# Mutating a minibinder against a ChsH2 OB-fold protein

Target, a ChsH2 C-terminal OB-fold domain-containing protein from Actinomycetes: MPVFPIERDSASAEFLDGTKRGEFLLVRDTETGEILSPQFDVSVQPDRYTRVPAAGTGTVVSWSVVHQRGLDGAVHRLPVGIVELDEGPWWWTSFPGADPAADLFGARVKVAFEVLGEAEAAEAIPFFELV

Starting minibinder, 94 residues: NSEPVDAKVKLKNITLREIGGVQELRGKLEIELPDFGDSFEVDLVIRSKDPDVDLLSDEVLKDYIKNALAVVLFPGDPYAADLVKVDLEIDEVQ

The binder's fourth strand runs alongside a target strand spanning Ser62 to His67. Its helix lies across target Val80 and Trp92 and meets the target's N-terminal segment, Met1 to Phe4. The following binder loop reaches target Ala11, Ser12 and Gln39. All complexes here are modeled, and the binding outcomes are predicted from them rather than measured.

## R47M, L73R and F74G

In silico, the R47M/L73R/F74G variant's affinity declines relative to the starting design, which remains the current lead. Binder Met47 cannot keep arginine's salt bridge to target Asp103, Arg73 gives up packing against target Met1 and Pro2, and Gly74 hardly reaches target Phe4. Any of these losses could contribute.

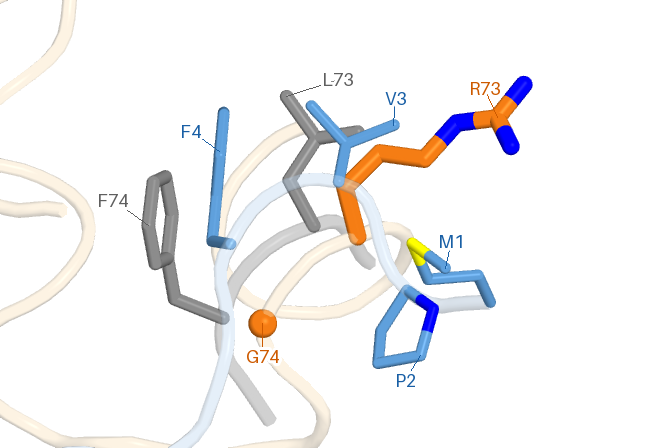
L73R and F74G beside target Met1 to Phe4, with old side chains gray, new ones orange and target residues blue. Throughout, dashed lines are the polar contacts of just the one model drawn; the text counts only contacts that most of the models share.

## Y79N

Y79N, when placed in the current lead, seems inconsequential for predicted binding. Binder Tyr79 hydrogen-bonds to target Arg51 and the Ala11 backbone and rests against Ala11, Ser12 and Gln39. The shorter asparagine only grazes this patch, so these contacts apparently add little net benefit.

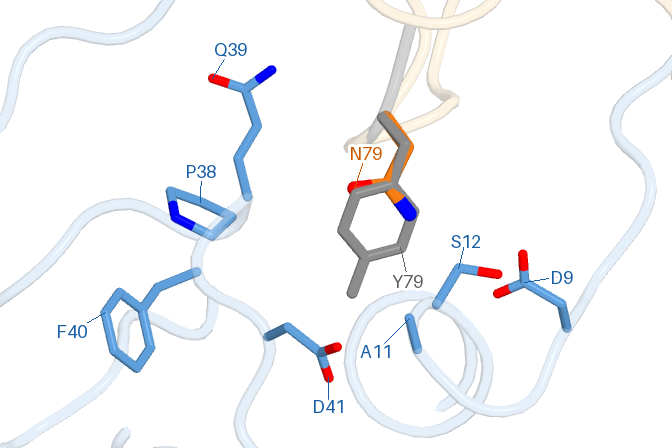
Y79N near target Ala11, Ser12 and Gln39.

## F40K, Y64F and F74K

With F40K, Y64F and F74K, the binder is predicted to bind far more loosely. Binder Lys40 loses contact with target Met1, and Phe64 lacks the hydroxyl that bonded to target Ser62, Trp63 and Ser64. Binder Lys74 still meets target Phe4. Placing charges at nonpolar contacts is a plausible cause, though no mutation is isolated.

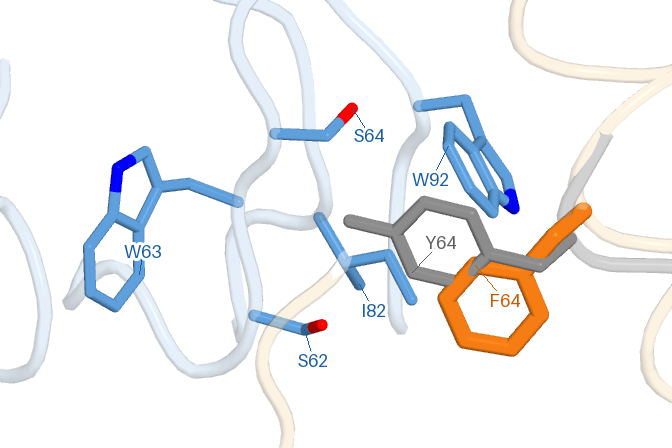
Y64F near target Ser62, Ser64 and Trp92.

## V5I

When introduced into the current lead, V5I has no appreciable effect on predicted binding. Both branched side chains lie against target Phe4, and isoleucine's extra carbon finds no new partner.

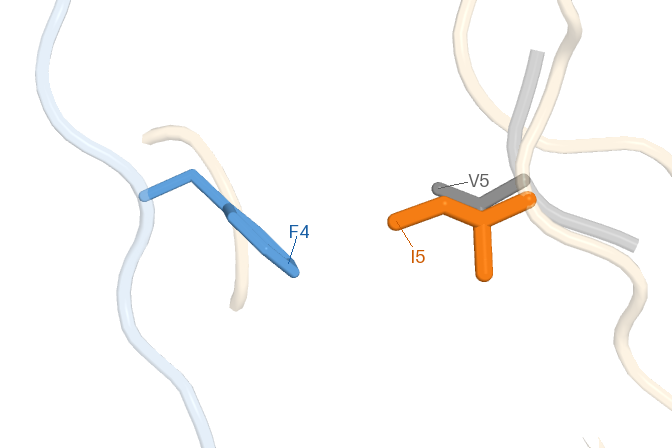
V5I beside target Phe4.

## I46W

For the I46W variant, computed affinity holds steady. Despite its bulk, tryptophan only skims target Ser62 and Trp63, as isoleucine does. Elsewhere, binder Tyr79 gains a hydrogen bond to the target Phe40 backbone, while binder Tyr64 loses packing against target Ser62.

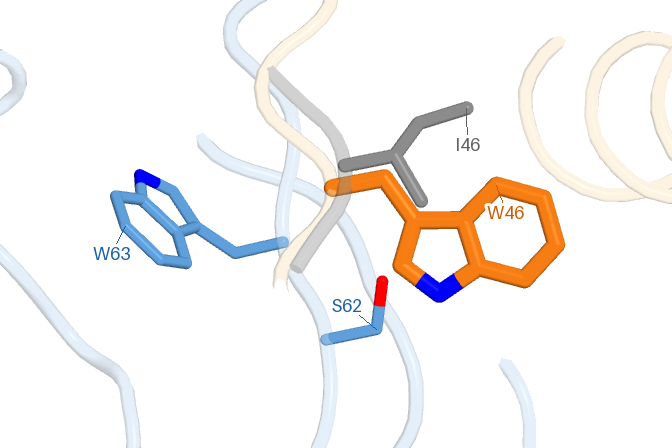
I46W beside target Ser62 and Trp63.

## Y64F, L73F and Y79F

In silico, the Y64F/L73F/Y79F variant's affinity is on par with the current lead's. Removing the tyrosine hydroxyls removes their hydrogen bonds, but binder Phe64 adds packing against target Ile82, and binder Phe79 against target Phe40 and Asp41. Binder Phe73 keeps leucine's contacts. The new packing may offset the polar losses.

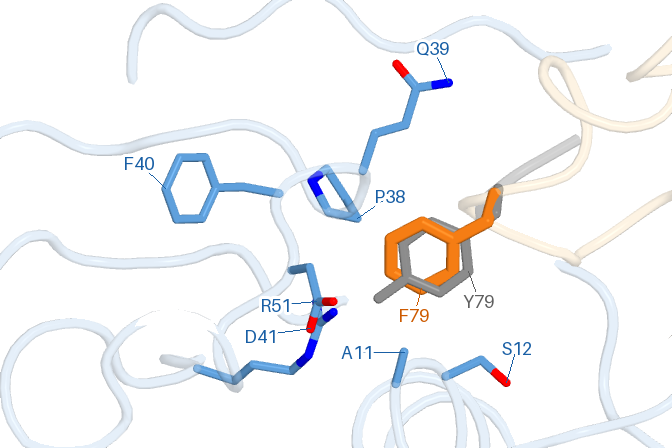
Y79F near target Ala11, Phe40, Asp41 and Arg51.

## V71T

V71T appears to make little difference to modeled binding. Threonine, similar to valine in shape, stays against target Val80, Thr93 and Ser94, which may explain why losing contact with Trp92 is tolerated.

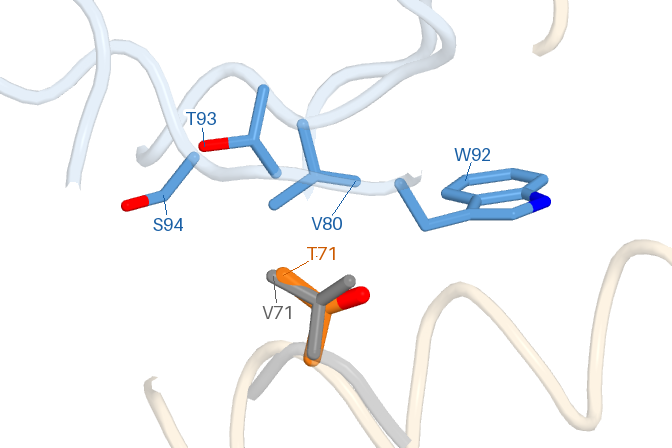
V71T among target Val80, Trp92, Thr93 and Ser94.

## N67Q

With N67Q, the binder is expected to bind as before. The longer amide remains against target Trp92 and hydrogen-bonds to target Gln39. Such a bond can bring little gain when it merely replaces bonds to water.

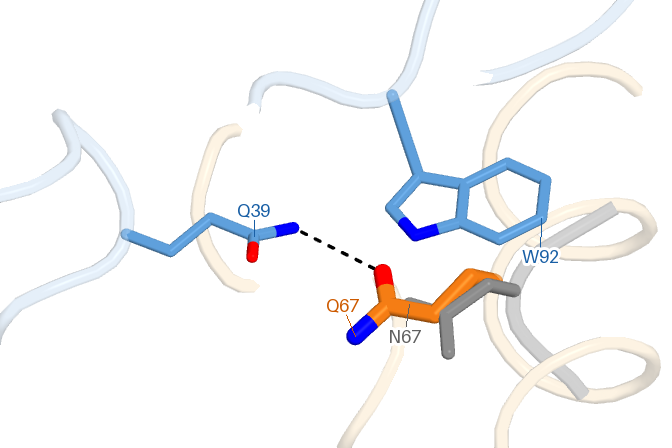
N67Q with target Gln39 and Trp92.

## F74N

When introduced into the current lead, F74N impairs predicted binding. Binder Phe74 packs against target Phe4, whereas asparagine only brushes Phe4 and Pro5. New contacts from binder Pro75 and Pro78 to target Ile125 and Gln39 do not compensate. This single mutation suggests that the ring matters, and that its removal contributed to the declines with Gly74 and Lys74.

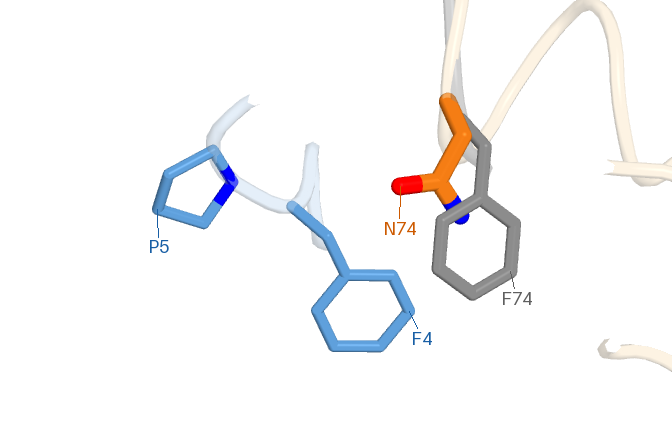
F74N beside target Phe4 and Pro5.

## D43F, L73V and P78R

For the D43F/L73V/P78R variant, predicted affinity declines sharply. In the current lead, binder Asp43 bonds to target His67 and the Val65 backbone, Leu73 holds the target's N-terminal segment, and Pro78 sits against target Ser12, Phe15 and Pro38. The variant cannot be placed reliably on the target, so its contacts offer no explanation.

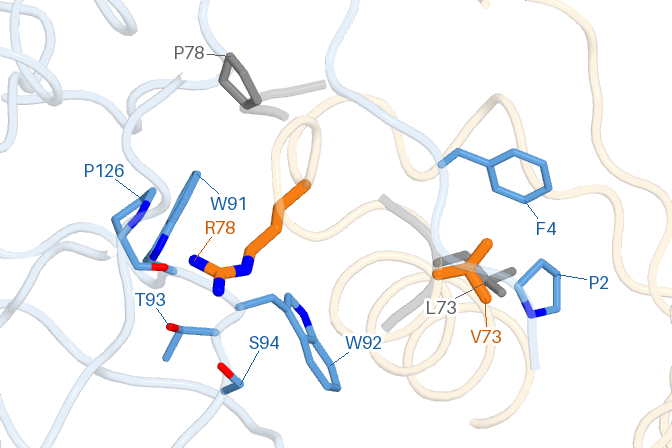
P78R and L73V laid onto the earlier design's pose, near target Pro2, Phe4, Trp91 and Trp92.

## N1S

In silico, the N1S variant's affinity roughly matches that of the current lead, still the starting design. Binder Asn1 touches target Glu7, while serine finds no lasting partner. This terminal contact seems dispensable.

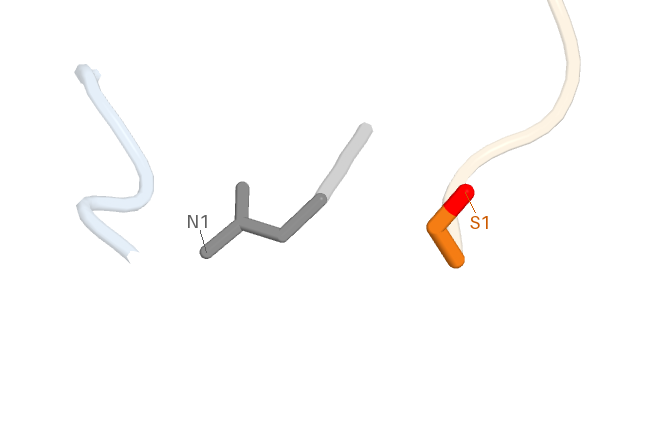
N1S, with the old binder laid onto the new pose and no target residue close enough to draw.

## I46N, V71M and L73F

Together, I46N, V71M and L73F seem favorable to predicted binding, and this variant becomes the current lead. Binder Asn46 hydrogen-bonds to target Ser62, which isoleucine scarcely reached, while binder Tyr64 releases that serine. Binder Met71 packs against target Val80, Trp92 and Thr93 but leaves Ser94. Binder Phe73 preserves leucine's packing and backbone bond to target Phe4. An amide suits a serine hydroxyl, but the gain cannot be assigned to any one mutation.

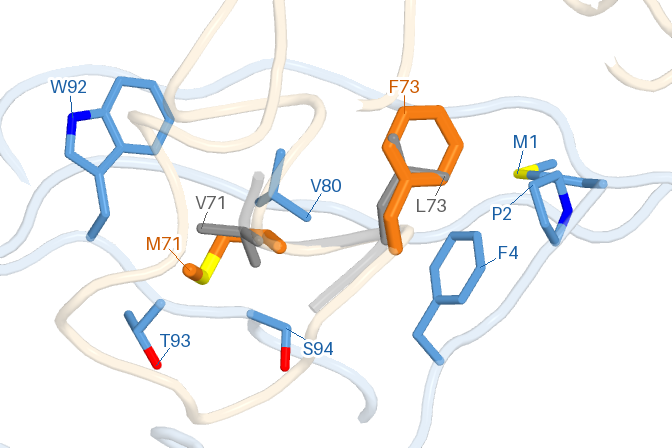
L73F and V71M with target Met1, Phe4, Val80 and Trp92.

## V5I, V45M and Y64T

With V5I, V45M and Y64T, the binder is predicted to bind far more loosely than the new lead. Binder Met45 loses valine's backbone hydrogen bond to target Trp63. Binder Thr64 still touches target Trp92 but loses Ile82 and the bonds to Trp63 and Ser64. Since V5I was neutral earlier and retains its contact with target Phe4, the other mutations are likelier causes.

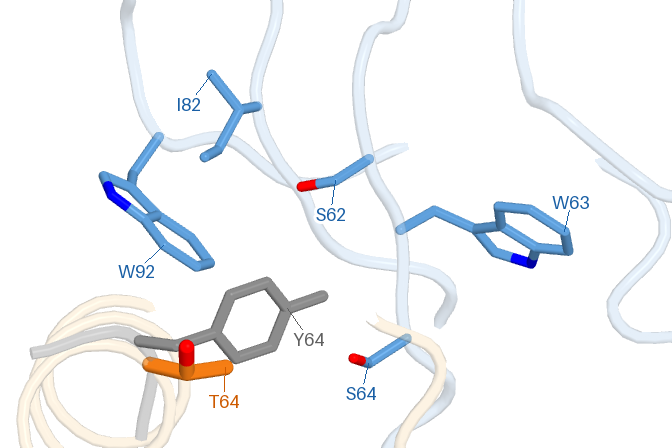
Y64T near target Trp63, Ser64, Ile82 and Trp92.

## F36L, Y64T and N67Y

When introduced together, F36L, Y64T and N67Y greatly impair predicted binding. Binder Leu36 keeps target Phe4 but loses Pro2, and binder Tyr67 rests on target Trp92 as asparagine did. Binder Thr64 makes only glancing contact, and the backbone bond between binder Glu41 and target His67 disappears. Another large decline involving Y64T suggests that this position needs its ring.

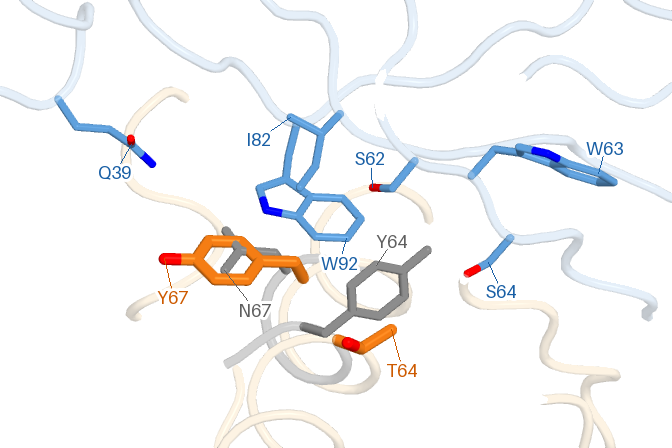
Y64T and N67Y near target Gln39, Ser64, Ile82 and Trp92.

## V45M, Y64F and Y79I

For the V45M/Y64F/Y79I variant, computed affinity falls steeply. Binder Met45 keeps its backbone bond this time, but Phe64 and Ile79 lose the tyrosines' hydrogen bonds, and Ile79 retains only target Ala11. Changes at binder positions 64 and 79 were tolerated in the earlier lead, so methionine or the combined losses may be responsible.

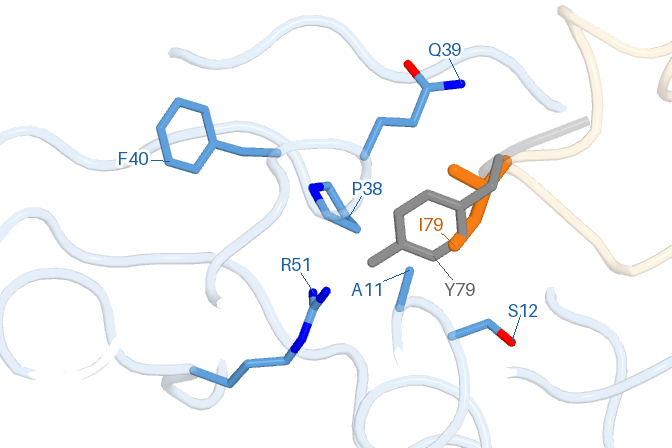
Y79I near target Ala11, Ser12, Gln39 and Arg51.

## E41K, D43N and V45L

In silico, the E41K/D43N/V45L variant's affinity drops far below the current lead's. Binder Lys41 keeps its backbone bond to target His67. However, binder Asn43 loses the bonds to target Val65 and His67, and binder Leu45 loses its backbone bond to target Trp63. Weakened strand pairing is a likely cause, consistent with leucine favoring strands less than β-branched valine does.

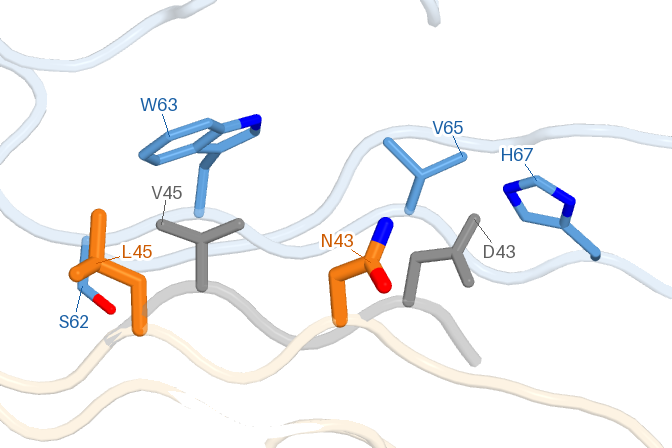
D43N and V45L alongside target Trp63, Val65 and His67.

## A68M

A68M, when placed in the current lead, appears favorable to predicted binding and is kept. Binder Ala68 touches only target Trp92, while methionine also reaches Val80, probably filling spare nonpolar space. Nearby contacts shift too: binder Val45 gains a backbone hydrogen bond to target Ser64, and binder Met71 regains target Ser94, although binder Val72 leaves target Val66.

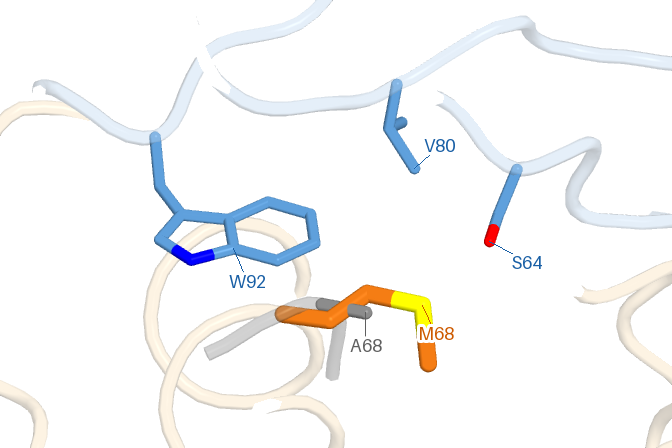
A68M with target Ser64, Val80 and Trp92.

## The design carrying I46N, A68M, V71M and L73F

The best design overall, predicted to bind far better than the start: NSEPVDAKVKLKNITLREIGGVQELRGKLEIELPDFGDSFEVDLVNRSKDPDVDLLSDEVLKDYIKNMLAMVFFPGDPYAADLVKVDLEIDEVQ

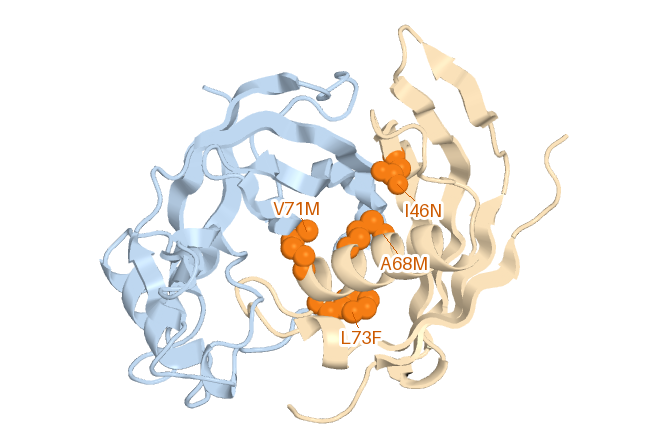
The final complex, with the target pale blue, the binder pale orange and side chains that differ from the start as orange spheres.

## What this target wants from a binder

The predictions favor a binder strand paired with target Ser62 to His67. Binder Asp43 and Val45 are best retained, since every combination replacing either fares far worse. Beside them, binder Asn46 offers target Ser62 a polar partner, and binder Arg47 forms a salt bridge with target Asp103.

Over target Val80, Ile82 and Trp92, the models favor generous nonpolar packing: an aromatic ring at binder position 64 and methionine at 68, the only mutation to help on its own. Binder Met71 is supported only as part of a combination. Around target Phe4, they favor leucine or phenylalanine at binder position 73 and phenylalanine at 74.

Binder positions 1, 5, 67 and 79 tolerate the single mutations tried. The predictions argue against shrinking position 64 to threonine, disturbing the paired strand, or presenting small, polar or charged side chains where the binder now packs nonpolar ones against the target's N-terminal segment.